How does a small protein grip a surface made largely of aromatic rings and leucines? Such side chains offer plenty of area to bury, but few directional bonds to hold a partner in register. That was the problem posed by this mostly helical site on lysine-specific demethylase 6A from Polyphaga.

The target sequence: MSKTTSRAEDTDDISMTAQELHVLSELDSRQYGFLLLNLPENSKKKALVQKAVKYLQMMVVQARRQQKVQNENEPNNCQMKNISIDPKTWVKLGHFHLLLEDYRKALSAYQMFYKTQAENHWQDTTFLYGLGLVYFHFNAFQW

The starting minibinder: MSKEEKRKKFLKELKENVESIRSDLRENPDLFGDPTDEAIDKILKVYIDFSFFKFEEYIKELEQ

The two are predicted to dock like this:
């Protein structure tokens, strides 16, 4: 008798090795100004950070698609839990955009973290540090 | 054009920017959440410290 496998995954073709994930896990707002991704010697790490941004954005898109399909198939009278993403997805997007010096996108990602983690994000020191740096770039001095 | 005049201008702008950022954080909860006063102070400390660092860098470049 054959058994049905419980596999229901629409996987993206973006993949990362364990070493790549380890390198990324060490990166947050505190490397800003020390890790200069635009220097030629950092081109490989810059490409890795850009790949991570694409991957995390894909996860957000997939979660929104699953939520949209679920809402259309099941009316509001059947209270369905929203499809959630890892709350740290937004803060990691913020950190990676900051390290890429993409300050507008960093701000947008940090704002989404505010909206999704209101009770706990004020305790995240790397989030607060990154947001302060973004504020510097949007309130720069003219010398 | 003196260093003293530049320093006075920087401190005035810094004070104005700090209060503008504080107001943005308190008055726009739909954009920034509802931060505690402690969180606002930590964000502002980062802004202030980095602003002084960049100002000191600017002054040093003028001395060359």
């Amino acid at each position: 008798m054959s058994k049905t496998t419980s596999r229901a995954e629409d996987t993206d073709d973006i993949s990362m090795t364990a070493q790549e994930l380890h390198v990324l896990s060490e990166l947050d707002s505190r490397q800003y100004g020390f890790l200069l991704l635009n220097l030629p010697e950092n081109s490989k790490k810059k490409a890795l950070v850009q790949k991570a941004v694409k991957y995390l954005q894909m996860m957000v898109v997939q979660a929104r698609r699953q939520q949209k399909v679920q809402n259309e198939n099941e009316p509001n009278n059947c209270q369905m839990k929203n499809i959630s993403i890892d709350p740290k997805t937004w803060v990691k997007l913020g950190h990676f955009h900051l390290l890429l010096e993409d300050y507008r996108k960093a701000l947008s990602a940090y704002q989404m973290f505010y909206k999704t983690q209101a009770e706990n994000h004020w305790q995240d020191t790397t989030f607060l540090y990154g947001l302060g740096l973004v504020y510097f770039h949007f309130n720069a001095f003219q010398w | 054009m003196s260093k003293e005049e530049k320093r006075k201008k920087f401190l005035k702008e810094l004070k104005e920017n700090v209060e503008s950022i504080r107001s943005d954080l308190r008055e726009n909860p739909d954009l920034f959440g509802d931060p505690t006063d402690e969180a606002i102070d930590k964000i502002l400390k980062v802004y202030i410290d980095f602003s002084f660092f960049k100002f000191e860098e600017y002054i040093k470049e003028l001395e060359q």

Every structure and binding outcome here was computed, not measured. The binder's 64 residues presented two helices and a connecting loop. Residues numbered above 100 belong to the target, as does Y32; all others named are the binder's.

## Y58I

Consider Y58I, which left predicted binding about the same. Late in the second helix, isoleucine touched the target's W143 as tyrosine had. Contacts shifted elsewhere, with a hydrogen bond to N139 lost and one to Y114 gained. The starting design remained the current lead.

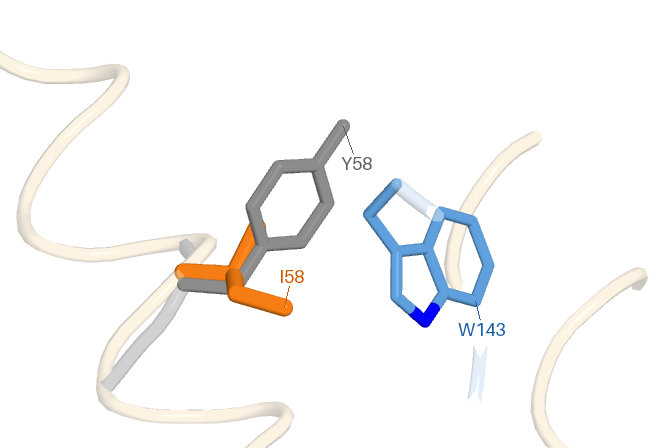
Y58I beside W143, with the old side chain gray, the new one orange and the target blue. These views use one predicted model apiece and draw its polar contacts as dashes; some don't hold up in repeat predictions, and the text doesn't count them.

## I43K

Next came I43K. The predicted call: far weaker binding. This second-helix isoleucine had nestled against L128 and L131, and the mutant could not be placed reliably. Burying a charge among leucines was probably too costly.

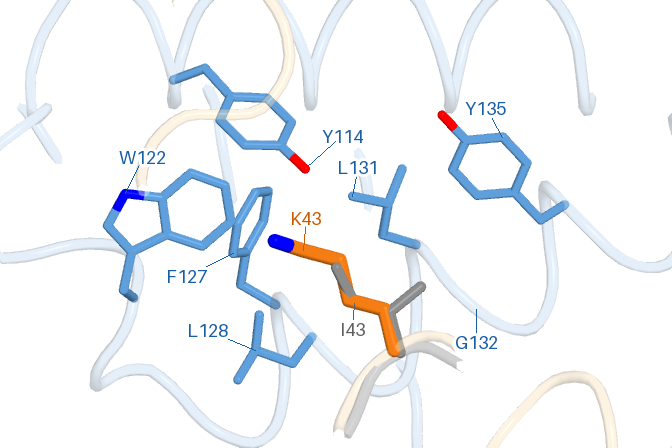
I43K, overlaid on the lead's pose, near L128 and L131.

## K42M

The takeaway for K42M: modelled binding held steady. Both side chains reached L128 from the second helix, suggesting that lysine's hydrocarbon stem already supplied what methionine offered. The mutation was not kept.

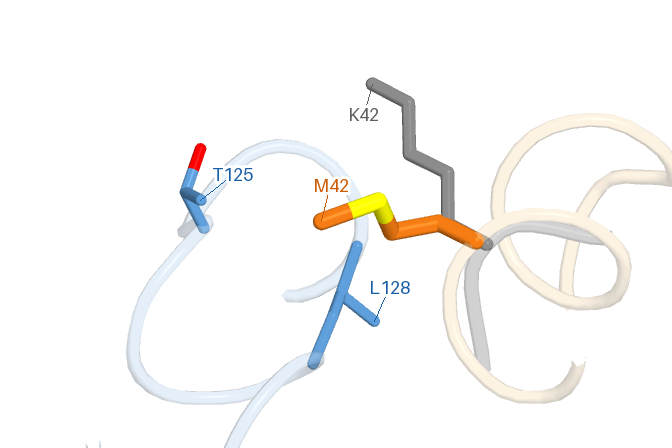
K42M beside T125 and L128.

## L25D/I43L

Take L25D/I43L, which sharply worsened predicted binding. L25, in the first helix, had leaned on Y135, and I43 on L128 and L131. No dependable arrangement remained. Either the new charge or the altered branching could have been responsible.

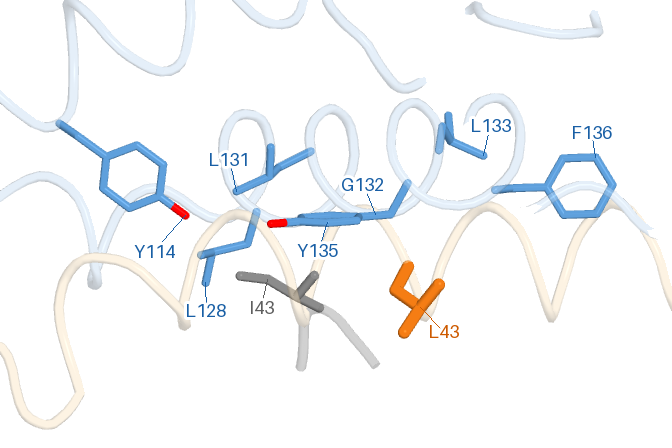
I43L, overlaid on the lead's pose, near L128, L131 and Y135.

## F55D

For F55D, the prediction was much weaker binding. Phenylalanine in the second helix had rested against W143, and with aspartate the binder's placement became uncertain. A small carboxylate was presumably a poor partner for that broad indole ring.

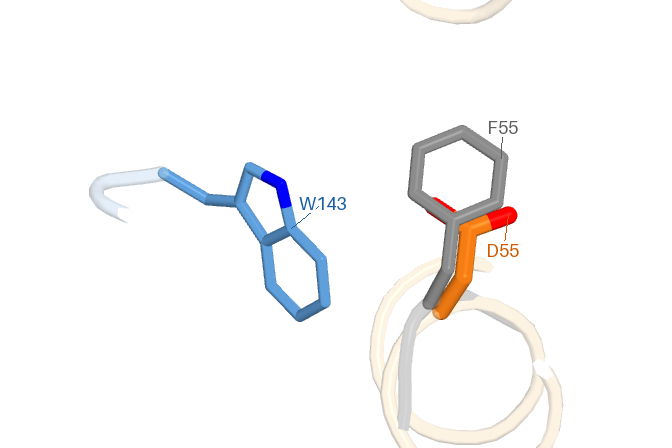
F55D, overlaid on the lead's pose, beside W143.

## Y47R

The message from Y47R: expected binding deteriorated badly. From the middle of the second helix, tyrosine had touched Y135, F136, N139 and F141 and hydrogen-bonded to the N139 backbone. The mutant yielded no trustworthy complex. Arginine can donate hydrogen bonds, but its flexible, charged chain likely could not replace the ring.

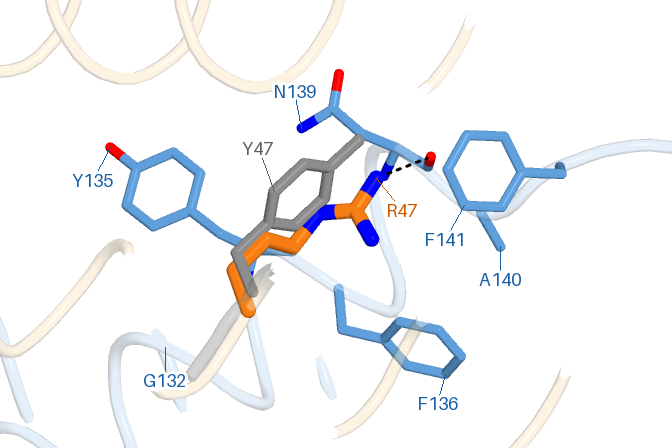
Y47R among Y135, F136, N139 and F141.

## Y58F

Consider Y58F, which scarcely moved predicted binding and was not retained. Phenylalanine preserved the W143 contact. Together with Y58I, this suggested that neither the hydroxyl nor the ring was essential here.

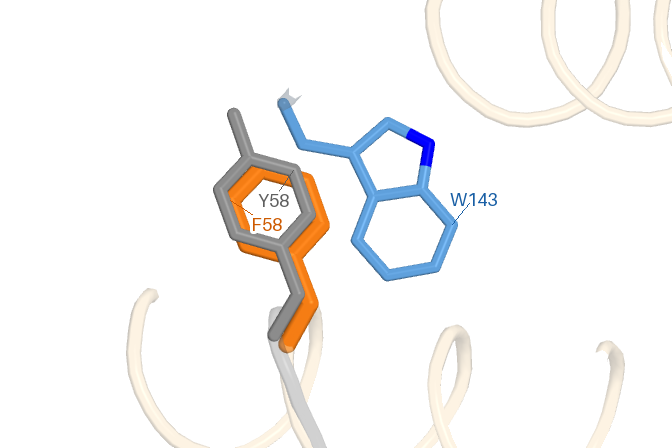
Y58F beside W143.

## F10Y/L25E

Then came F10Y/L25E. The computed call: greatly reduced binding. In the first helix, F10 had met F141 and W143, and L25 had met Y135. With both made more polar, no reliable pose emerged. Burying either new group may have been costly, but their effects were not separable.

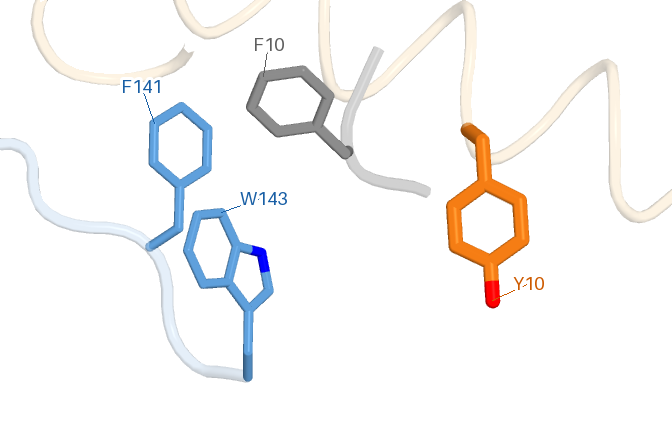
F10Y, overlaid on the lead's pose, near F141 and W143.

## L14F/I43L

The takeaway for L14F/I43L: predicted binding declined. In the first helix, F14 kept leucine's contact with F141, but Y47 and S51 lost theirs. L43 retained L131 while trading L128 for G132 and Y135. Crowding by the larger ring, repacking around the leucine, or both could explain the decline.

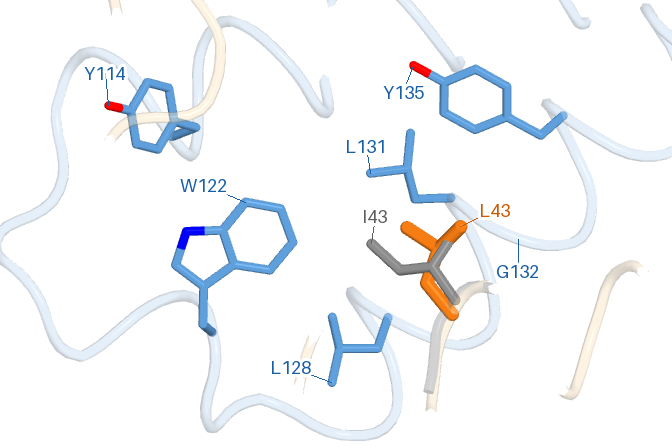
I43L among L128, L131, G132 and Y135.

## L25D

Take L25D alone, which made modelled binding far worse. With aspartate replacing the leucine against Y135, the binder had no well-defined placement, plausibly because a charge had displaced nonpolar packing. This mutation was therefore enough to account for the L25D/I43L result.

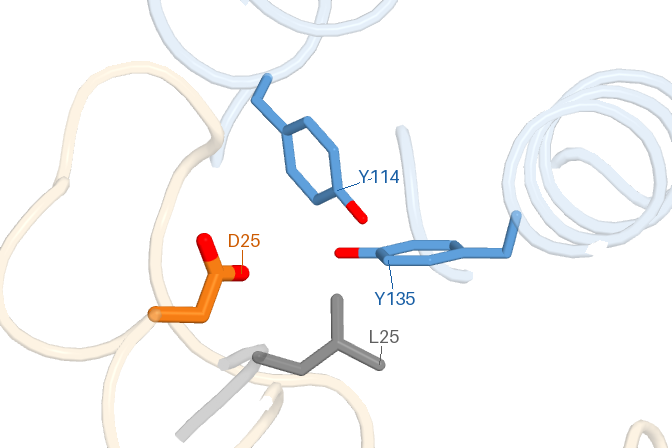
L25D, overlaid on the lead's pose, near Y114 and Y135.

## F10L/A39I

For F10L/A39I, the prediction was weaker binding. L10 still reached F141 and W143, and I39, early in the second helix, met W122 as alanine had. Y47, however, lost touch with F141. These contacts did not reveal which mutation mattered.

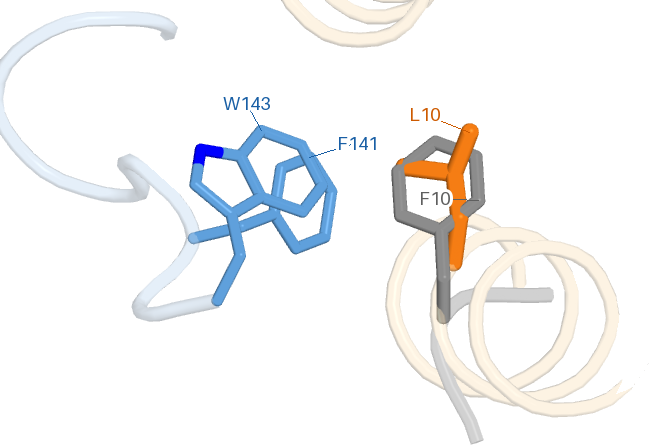
F10L beside F141 and W143.

## L31E/F50Y

The message from L31E/F50Y: predicted binding improved, and this mutant became the current lead. In the loop, L31 had grazed Q111 and Y114, whereas E31 brushed Q111 and K115. In the second helix, Y50 kept L133 and F136 but gave up the target's Y32. Meanwhile, P35 shifted from W122 to Y114.

Glutamate may have suited a loop position near a positive lysine, and tyrosine preserved an aromatic face. Neither was tried alone, so the credit belonged to the pair.

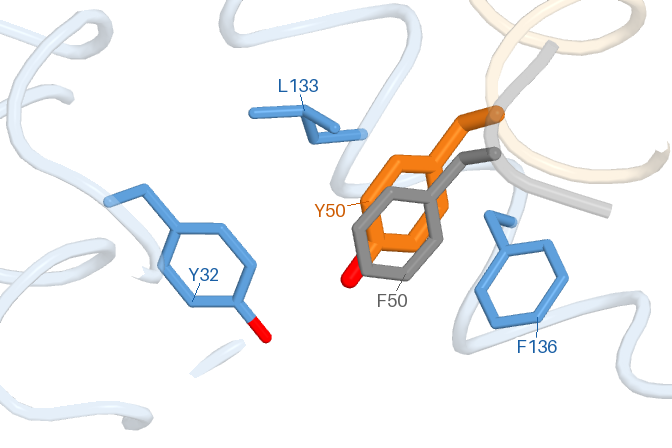
F50Y near the target's Y32, L133 and F136.

## N17I/Y58F

Consider N17I/Y58F, which severely weakened expected binding. N17, in the first helix, had hydrogen-bonded to the N139 backbone, and Y58 had touched W143. The mutant's position was unresolved. Since Y58F had been neutral in the earlier lead, suspicion fell on isoleucine, whose side chain cannot satisfy a polar backbone group.

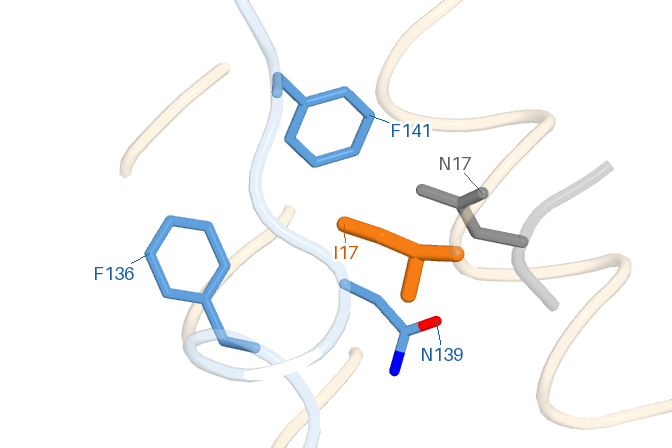
N17I, overlaid on the lead's pose, near N139 and F141.

## F32M/I40P

Next was F32M/I40P. The predicted call: far poorer binding. The binder's loop residue F32 had lain against Q111, while I40 had no consistent target partner. No convincing complex resulted. Proline may have disrupted the second helix, though losing the loop's ring could also have contributed.

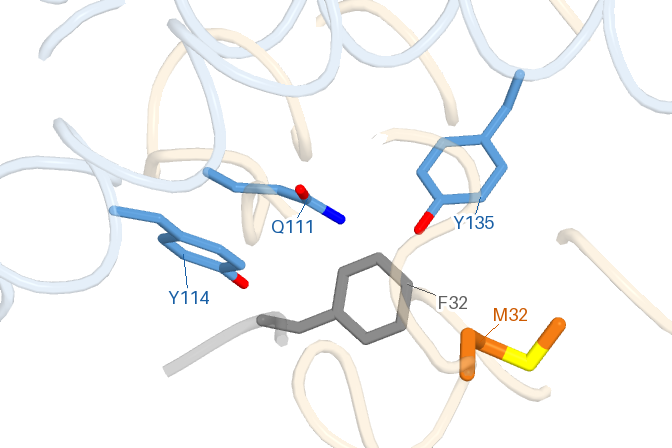
F32M, overlaid on the lead's pose, near Q111 and Y114.

## A39T/Y50L

The takeaway for A39T/Y50L: computed binding fell steeply. Position 39 exchanged W122 for H121. L50 still touched L133 and F136, but V46 lost L133 and S51 lost F136. Either mutation might have unsettled the seating of the second helix.

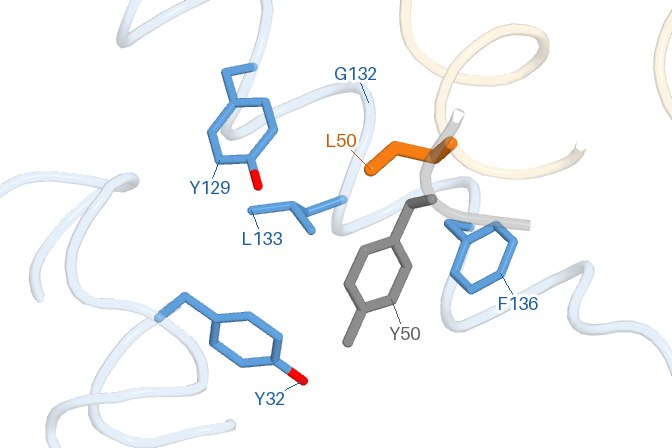
Y50L near Y129, L133 and F136.

## F55I

Take F55I, which greatly worsened predicted binding. Where phenylalanine had met W143, isoleucine left the binder without a dependable pose. Since aspartate had also fared badly, the ring's reach and flat shape probably mattered beyond hydrophobicity alone.

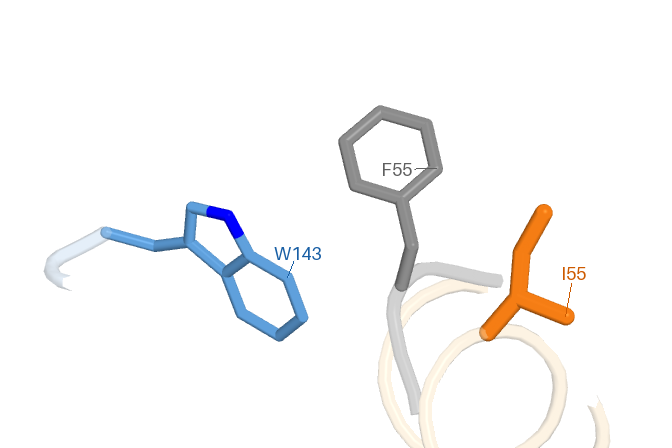
F55I, overlaid on the lead's pose, beside W143.

## A39S

For A39S, the prediction was stronger binding, and it became the current lead. Alanine had touched only W122. Serine kept that contact and also met Y114, forming a hydrogen bond with it. Its hydroxyl apparently added a directional bond with little bulk. Threonine had made no such bond, perhaps because of its branching or the accompanying Y50L.

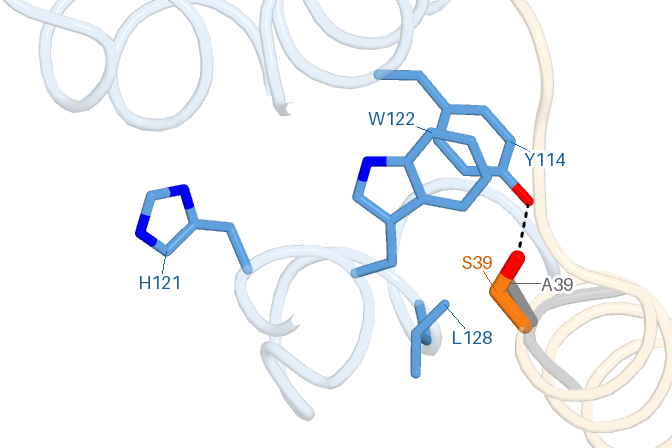
A39S beside Y114 and W122.

## The design and the site

The best design carried L31E/A39S/F50Y and was predicted to bind far better than the start: MSKEEKRKKFLKELKENVESIRSDLRENPDEFGDPTDESIDKILKVYIDYSFFKFEEYIKELEQ

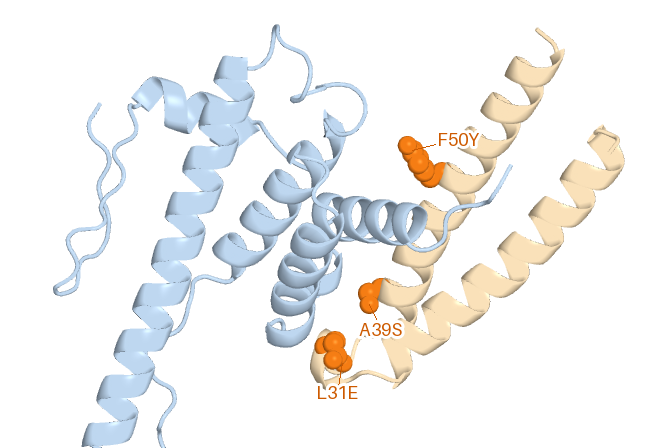
The final complex, with the target pale blue, the binder pale orange and the side chains of L31E/A39S/F50Y as orange spheres.

So what did this target want? The predictions favored aromatic anchors: Y47 among Y135, F136 and F141, F55 against W143, and probably rings at positions 10 and 50. They favored aliphatic packing from L25 onto Y135 and from I43 onto L128 and L131. Polar side chains suited places with a partner, namely S39 with Y114, probably N17 with the N139 backbone, and possibly E31 near K115.

Positions 42 and 58 tolerated the nonpolar replacements tried. What the predictions argued against was charge at 25, 43, 47 or 55, losing the ring at 55 even to another hydrophobic residue, and, less certainly, proline within the second helix.